# Mutating a nanobody against a Paenibacillus YopX family protein

The target is a YopX family protein from Paenibacillus: MSREYKFRAWDGTEMYTPILADGKIYRCGRDFEDGNDAPHDNLMQYTGLKDKMGTGIYEGDILKVPDLYETPENTSMTYHNEIIRFSNCAFRLGNQLLCDYAEYVADECEVIGSKYTHPHLLKEGEGCSI

The starting nanobody, numbered sequentially along its chain: QVQLVESGGGLAKPGGSLRLSCVATGTIFAVLGEGWYRQAPGKDRELVAEINFSGRTNYADSVKGRFTISRDDAKNAVYLQMSDLKSEDTAVYYCNIISYSKKKSKREYYDYWGQGTRVTVSS

Structure prediction before any mutation:
């Protein structure tokens, strides 16, 4: 089966679907025709996976992930956030290989934002792990 | 067939230290978390420490500040460093690993348990 190659880009204020040509990023067809590229926009690659709501998962997305263990202080369902990143030649859910968690992500996890639209969802140490 | 092998238990004096180890003898995919539980004679099994796949930890109040859970993914191992041991820590300690797998379109969480390692704290 062939992979689906999709990209998302961030222009500093909005997400958009870029036109990629000749190693350059264009925000729209008119910009492409006019040669007006966007070299500083942030490009994000589609992982090929969808969350439990059917939302496509991209590089930089933040997923809401259920906690598995109850604590004495916390008897209701709780969650933590994980970022999708690309490092060491692979997509990762936090520090783990995303491919090993594909079914778990599709069944139990939900995209709740991205590092660009919702930077406040990243706590110190969550988005900076290698 | 995956097996969890605990080691490092034994006899300790109050105030002493022990390091428990748990190594899986096989590959477990989609590990969601690892943990240590303990059971003293005549008591229910209780959670001691847990670490999820992202490295976040949680501890029982009775062991906070004394015990540390850690993981070595390269060795497929999880550890419990126990310090400042007390007689109340006497128990059989069990390693637990939770994974996710789907069977015939049914979601399933799988628990793997070790056979336990005994810790005895006495003067």
């Amino acid at each position: 089966m062939s992979r689906e190659y999709k990209f998302r880009a961030w222009d500093g204020t909005e997400m958009y679907t870029p036109i990629l040509a000749d190693g350059k990023i264009y925000r729209c067809g008119r910009d492409f025709e006019d040669g007006n590229d966007a070299p500083h926009d942030n490009l994000m690659q589609y992982t090929g996976l969808k969350d439990k709501m059917g939302t496509g998962i991209y590089e930089g997305d933040i997923l809401k992930v259920p906690d598995l263990y109850e604590t004495p202080e916390n008897t209701s369902m709780t969650y933590h956030n994980e970022i999708i990143r690309f490092s060491n030649c692979a997509f990762r859910l936090g520090n783990q290989l995303l491919c090993d968690y594909a079914e778990y992500v599709a069944d139990e996890c939900e995209v709740i934002g991205s590092k660009y639209t919702h930077p406040h969802l990243l706590k110190e140490g969550e988005g900076c792990s290698i | 067939q995956v097996q969890l092998v605990e080691s490092g238990g034994g006899l300790a004096k109050p105030g002493g230290s022990l390091r428990l180890s748990c190594v899986a003898t096989g590959t477990i995919f989609a590990v969601l978390g690892e943990g240590w539980y303990r059971q003293a004679p005549g008591k229910d099994r209780e959670l001691v420490a847990e670490i999820n796949f992202s490295g976040r930890t949680n501890y029982a109040d009775s062991v906070k500040g004394r015990f540390t859970i850690s993981r070595d993914d390269a060795k497929n191992a999880v550890y419990l460093q126990m310090s400042d041991l007390k007689s109340e820590d006497t128990a059989v300690y069990y390693c637990n690993i939770i994974s996710y797998s789907k069977k015939k379109s049914k979601r399933e969480y799988y628990d793997y348990w070790g056979q336990g390692t005994r810790v005895t704290v006495s003067s």

All structures and binding outcomes here are computed predictions, not laboratory measurements.

## Candidate 1: G33P, F53Y, Y100F

In the binder's CDR1, G33 grazes target L68. F53 in CDR2 rests against target V65, E82, L93, Q96 and Y101, while Y100 in CDR3 lies along target helix residues E103, Y104 and D107, hydrogen bonding to D107.

After G33P, F53Y and Y100F, predicted affinity is far lower, so the starting sequence remains the working design. No reliable pose emerges. Proline may distort the backbone, and phenylalanine lacks tyrosine's hydrogen-bonding hydroxyl, but the effects cannot be separated.

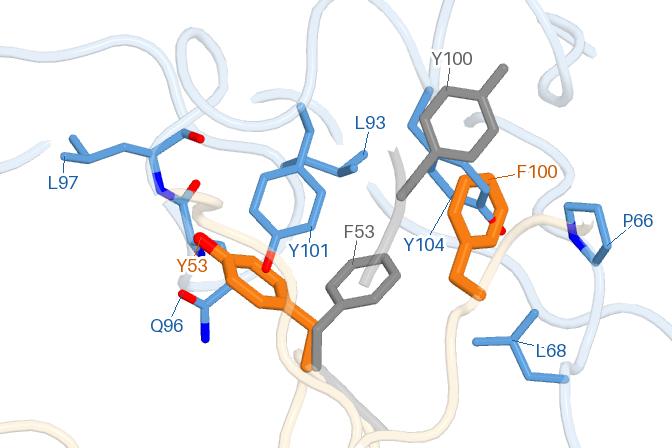
F53Y and Y100F laid onto the earlier pose, with old side chains gray, new ones orange and target residues, including L93, Y101 and Y104, blue. In every panel, a dashed line is a polar contact in that particular model; the description keeps to bonds found in a majority of the models.

## Candidate 2: R107I

Binder R107, in CDR3, leans on target D107 and forms a salt bridge with target E108. If R107I is made, the nanobody is predicted to bind worse, so arginine stays. The mutant's placement is uncertain, but a purely hydrophobic side chain probably suits this acidic patch poorly.

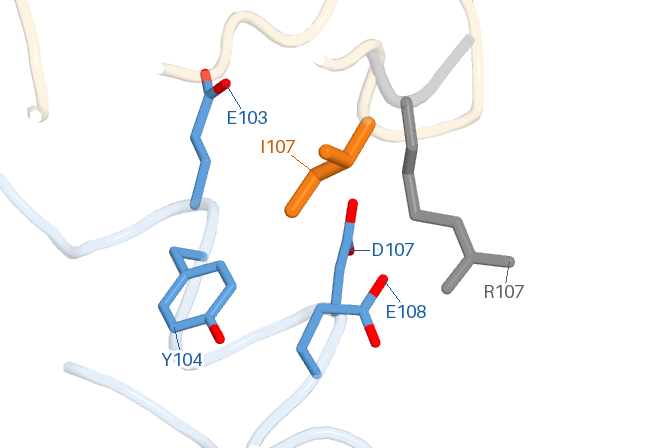
R107I beside target E103, Y104, D107 and E108.

## Candidate 3: A30Y, V31E, R56K

In CDR1, binder A30 touches target Y101, and V31 makes a backbone hydrogen bond to it. Binder R56, in CDR2, lies against target H80.

Following A30Y, V31E and R56K, the modelled complex is far less stable, and all are discarded. Crowding or an added negative charge near target Y101 could be responsible, though there is no dependable structure to check.

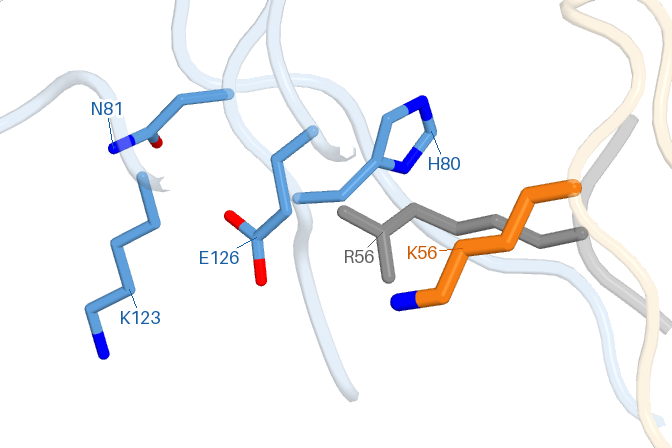
R56K near target H80 and N81.

## Candidate 4: I98K

Binder I98, early in CDR3, only brushes L68 in a target loop. For binding to the target, I98K is predicted to be beneficial, and it enters the working design.

The lysine settles against target Y69 and the pose shifts. Binder Y109 and D111 also reach Y69, while binder E50 moves from Y69 to L68 and binder L32 leaves target L68 and Y101. Lysine's long, flexible stem can lie along an aromatic ring, which may help CDR3 gather around this tyrosine.

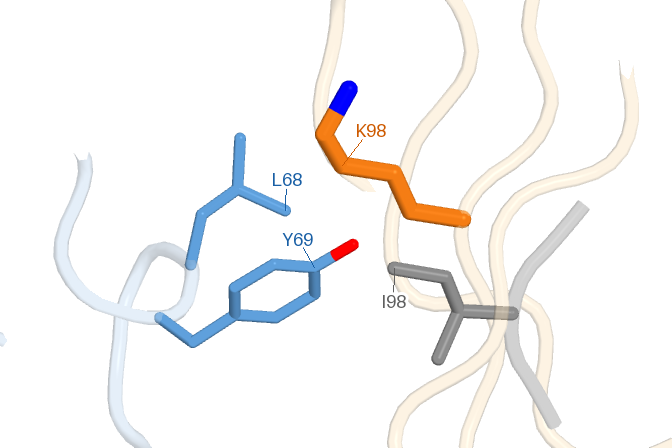
I98K with target L68 and Y69.

## Candidate 5: V31P, F53L, S54T

Binder V31 bonds through its backbone to target Y101. In CDR2, F53 covers target V65, E82, L93 and Q96, and S54 skims target H80 and E82.

The expected effect of V31P, F53L and S54T is that binding gets neither stronger nor weaker, so none is kept. Proline retains the backbone bond, leucine meets target L93 and Y101, and threonine hydrogen bonds to target H80 and E82. Leucine seems a workable cover for the hydrophobic patch, although gains and losses could be cancelling.

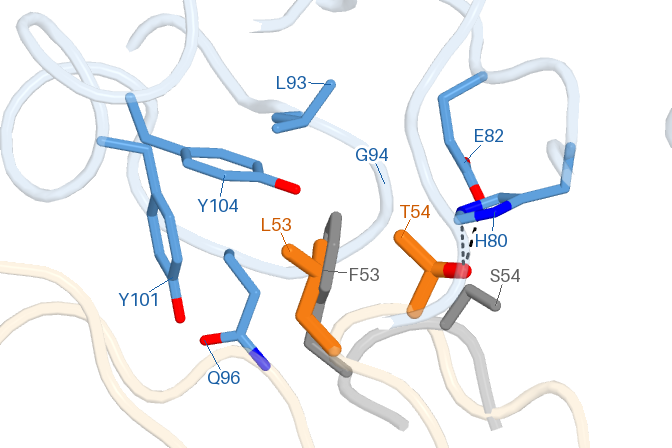
F53L and S54T among target H80, E82, L93 and Y101.

## Candidate 6: Y100N, R107N, Y109F

These CDR3 residues all engage acids: binder Y100 hydrogen bonds to target D107, and binder R107 and Y109 pair with target E108. Y109 also touches target Y69.

After Y100N, R107N and Y109F, computed affinity drops sharply, and the set is rejected. The pose is unresolved, but removing a positive charge and both tyrosine hydroxyls plausibly leaves the acids short of partners.

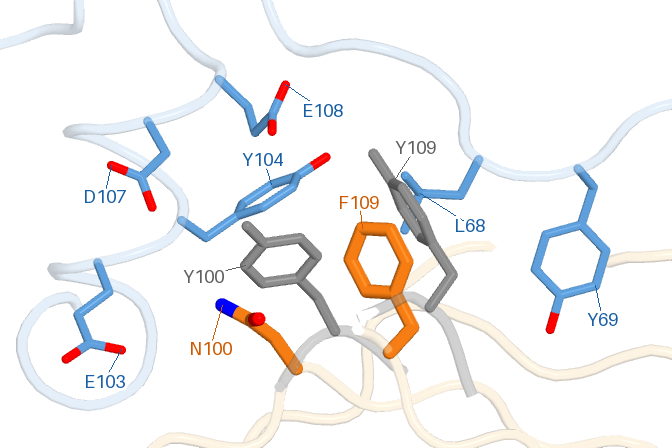
Y100N and Y109F near target Y69, Y104, D107 and E108.

## Candidate 7: E50R, Y100R, Y109F

Binder E50, in CDR2, contacts target L68, while binder Y100 and Y109 bond to target D107 and E108 respectively. With E50R, Y100R and Y109F, the nanobody is expected to bind much worse, and the working design stands.

No convincing complex is found. Adding positive charge is evidently not enough on this acidic surface, perhaps because arginine cannot reproduce the fit of a tyrosine ring.

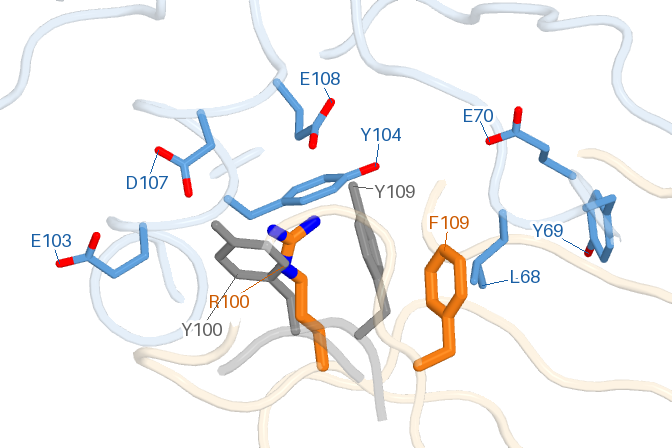
Y100R and Y109F with target Y69, E103, D107 and E108.

## Candidate 8: V31Y, Y100F, R107K

Binder V31 makes its backbone bond to target Y101, binder Y100 bonds to target D107, and binder R107 bridges to target E108. Following V31Y, Y100F and R107K, the predicted complex is less stable, so they are set aside.

The backbone bond and salt bridge both survive. Phenylalanine still lies on target E103 and Y104 but loses D107, making the missing hydroxyl a reasonable suspect.

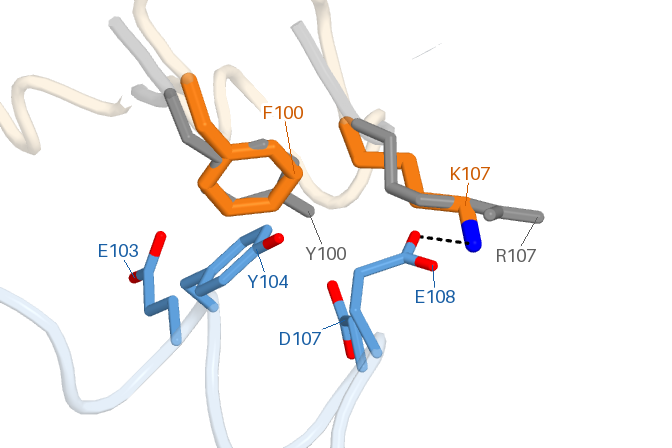
Y100F and R107K beside target E103, Y104, D107 and E108.

## Candidate 9: V31F, L32D, Y100R

In CDR1, V31 bonds to target Y101 and L32 nestles against target Y69 and Y104. Binder Y100 also meets Y104, along with target E103 and D107.

V31F, L32D and Y100R are predicted to be very harmful to binding and are dropped. No trustworthy pose results, but putting aspartate against aromatic rings, where it would have to shed water, is probably costly.

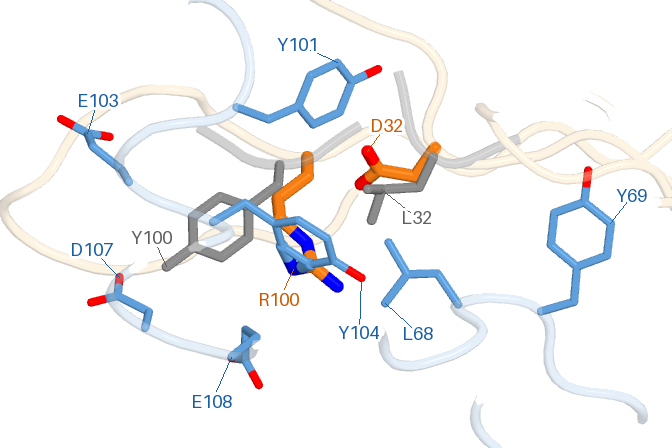
L32D and Y100R among target L68, Y69, Y104 and D107.

## Candidate 10: A30D, G33D, F53L

Binder A30 touches target Y101, binder G33 just reaches target L68, and binder F53 covers the patch around target V65 and L93. The expected effect of A30D, G33D and F53L is much weaker binding, so none carries forward.

The binding geometry is uncertain. Since F53L is tolerated in candidate 5, suspicion falls on the aspartates, which would bring charge to a largely hydrophobic surface.

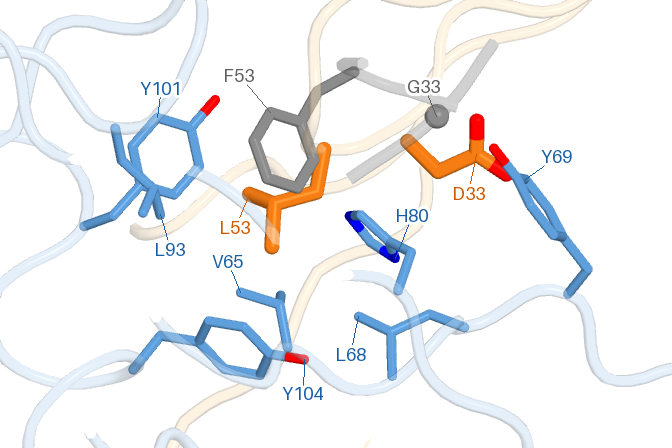
F53L and G33D near target V65, L68, L93 and Y101.

## Candidate 11: V31Y, N52T, F53Y

Binder V31 bonds to target Y101. In CDR2, N52 lightly contacts target D67 and H80, and F53 sits on target V65, E82, L93 and Q96.

After V31Y, N52T and F53Y, modelled affinity is lower, and the working design is unchanged. Binder Y31 keeps the backbone bond, T52 grazes target L68, and Y53 adds contacts, including a hydrogen bond to target H80. These contacts do not explain the decline.

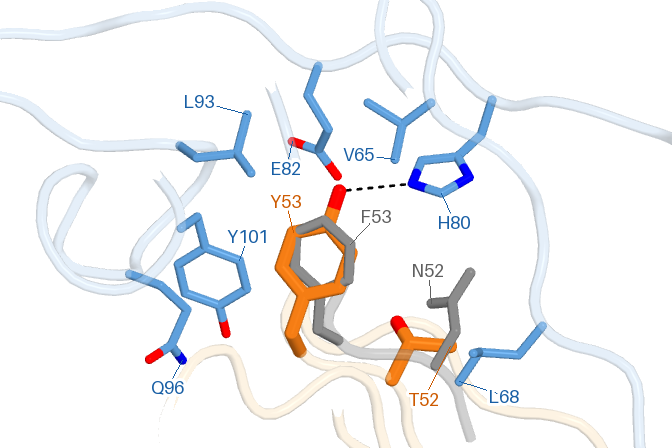
F53Y and N52T with target V65, L68, H80 and L93.

## Candidate 12: E50L, R107H, Y109V

Binder E50 rests on target L68. Binder R107 and Y109 both engage target E108, and Y109 also meets target Y69. If E50L, R107H and Y109V are made, the nanobody is predicted to bind about equally well. They are not adopted.

Leucine hardly reaches target L68, histidine lies against target E103, and valine finds no steady partner. The pose shifts, bringing binder L32 onto target L68 and Y101 and letting binder Y37 hydrogen bond to target E70. That may compensate for the lost bonds to E108.

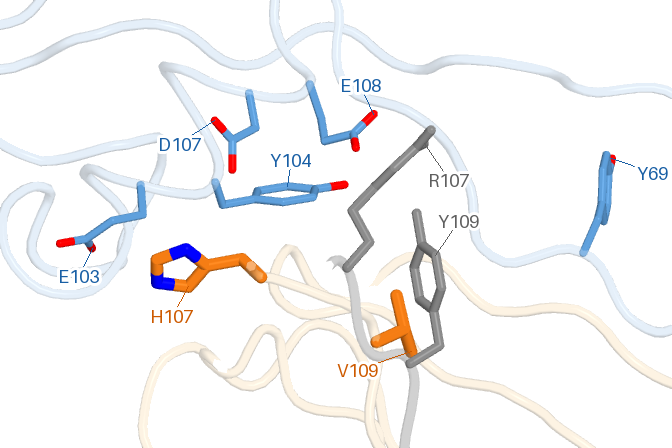
R107H and Y109V near target Y69, E103 and E108.

## Candidate 13: S54T

Binder S54 makes only glancing contact with target strand residues H80 and E82. Following S54T alone, the computed complex is about equally stable, so serine stays.

Threonine hydrogen bonds to both and touches target L93 and G94. As the pose shifts, however, binder F29 leaves target D100 and binder K102 loses its backbone bond to target E103. The exchange appears roughly even.

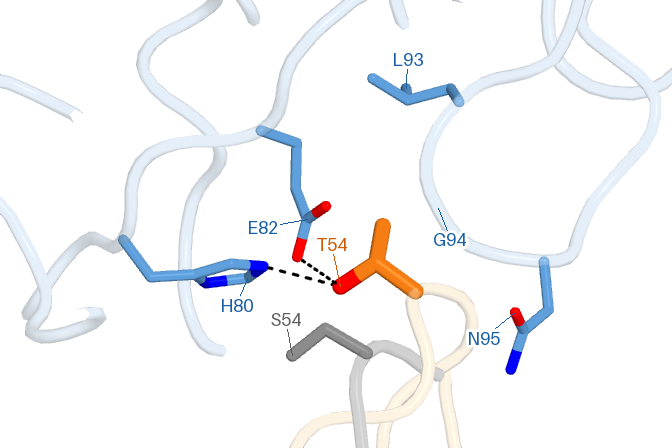
S54T beside target H80, E82, L93 and G94.

## Candidate 14: G33R, T57S, Y100L

Binder G33 brushes target L68, T57 in CDR2 has no lasting target contact, and binder Y100 spans target E103, Y104 and D107. For binding, G33R, T57S and Y100L are computed to be harmful, and they are left behind.

In a shifted pose, arginine and serine scarcely reach the target. Leucine contacts target Y101 and Y104 but cannot hydrogen bond to D107 through its side chain, and binder K98 comes off target Y69. Either loss could contribute.

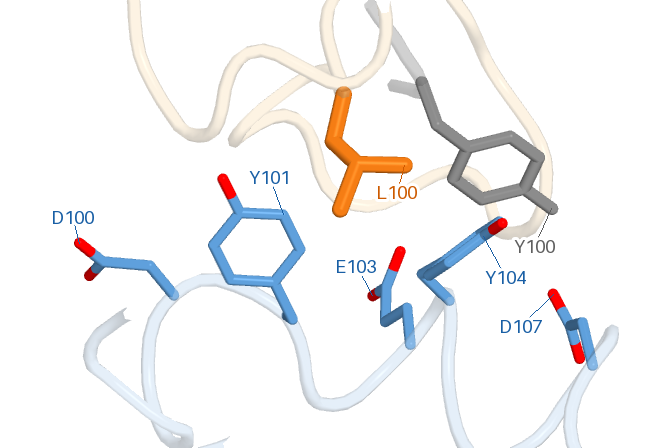
Y100L with target Y101, E103, Y104 and D107.

## Candidate 15: A30I, S54T, K102R

Binder A30 touches target Y101, and binder S54 skims target H80 and E82. K102, in CDR3, makes a salt bridge with target D107 and a backbone bond to target E103.

The predicted effect of A30I, S54T and K102R is stronger binding, and all join K98 in the working design. The pose shifts, with isoleucine on target Y101, threonine bonding to target H80, E82 and the N95 backbone, and arginine lying against D107 while keeping the bridge. Since S54T alone is neutral, the gain probably needs the larger hydrophobic side chain, arginine's broader charged group, or both.

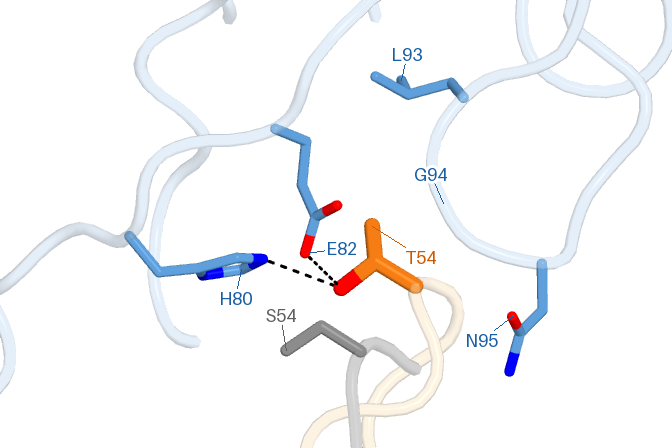
S54T among target H80, E82, G94 and N95.

## Candidate 16: L32F, N96S, R107G

Binder L32 now contacts target L68, Y101 and Y104. In CDR3, N96 grazes target Y69, while R107 bonds to the backbone of target D107 and bridges to E108.

After L32F, N96S and R107G, expected affinity is lower, so they are rejected. Phenylalanine trades target Y101 for Y69, serine has no steady contact, and glycine gives up both of arginine's bonds. Losing those bonds, perhaps with a floppier loop, is a plausible cause.

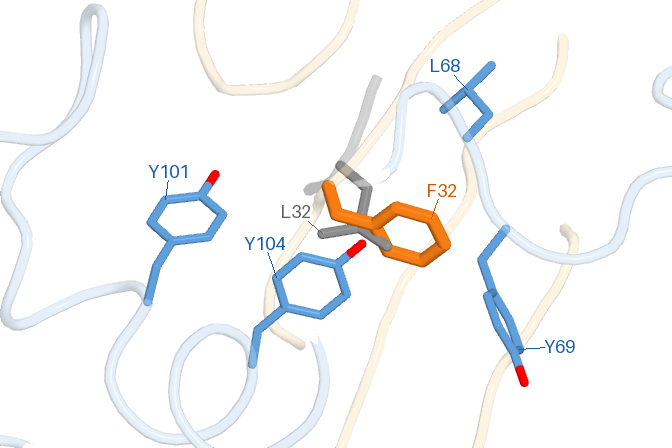
L32F beside target L68, Y69, Y101 and Y104.

## Candidate 17: N52S, G55D, Y110T

In CDR2, N52 hydrogen bonds to target H80 and G55 just reaches target N95. Y110, in CDR3, has no consistent partner on the target. With N52S, G55D and Y110T, the nanobody is predicted to bind better, and all are kept.

Serine rests on target L68, aspartate hydrogen bonds to target N95, and threonine's backbone bonds to target Y69, which binder Y109 also regains. A closer hold on the target's loops may outweigh lost bonds to target Q96 and E82, though no single mutation can take the credit.

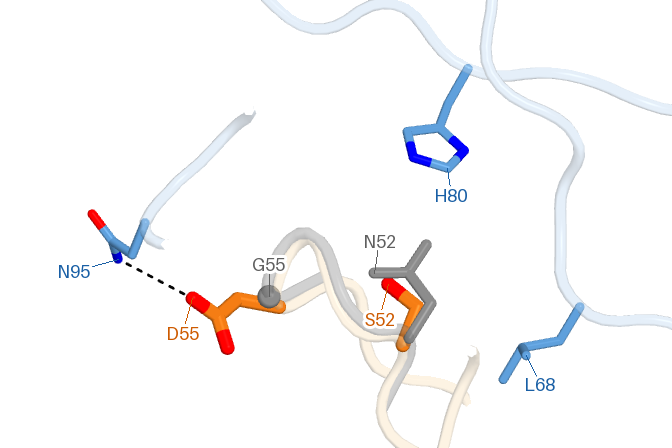
N52S and G55D with target L68, H80 and N95.

## The resulting design: A30I, N52S, S54T, G55D, I98K, K102R, Y110T

Candidate 17 is the best overall, with a confidently modelled interface and far better predicted binding than the start.

Its sequence is: QVQLVESGGGLAKPGGSLRLSCVATGTIFIVLGEGWYRQAPGKDRELVAEISFTDRTNYADSVKGRFTISRDDAKNAVYLQMSDLKSEDTAVYYCNIKSYSRKKSKREYTDYWGQGTRVTVSS

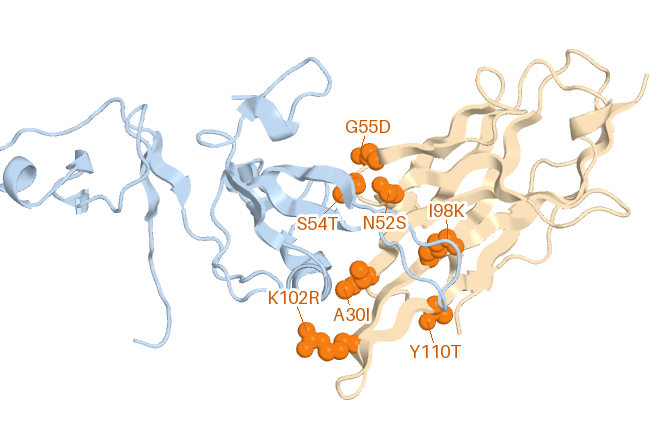
The final complex, with the target pale blue, the binder pale orange and side chains that differ from the start as orange spheres.

## What this target wants from a binder

At the target's acidic helical patch, the predictions favor tyrosine at binder position 100 and positive side chains at 102 and 107, facing target D107 and E108. Every candidate replacing Y100 fares worse, although each carries other mutations. The bonds to E108 seem more negotiable.

Over target V65, L93, Y101 and Y104, they favor hydrophobic binder residues: I30, L32 and F53. Beside these, polar T54 and D55 offer hydrogen bonds to target H80 and N95. At target Y69, they favor binder K98, the only mutation shown to improve predicted binding by itself, supported by binder Y109, D111 and the T110 backbone.

The predictions argue against isoleucine at binder position 107 and, less directly, against acidic residues at 30 to 33 or any of the tested replacements for G33. They also caution against choosing a mutation for its new hydrogen bonds alone, since a shifted pose can give up as much elsewhere.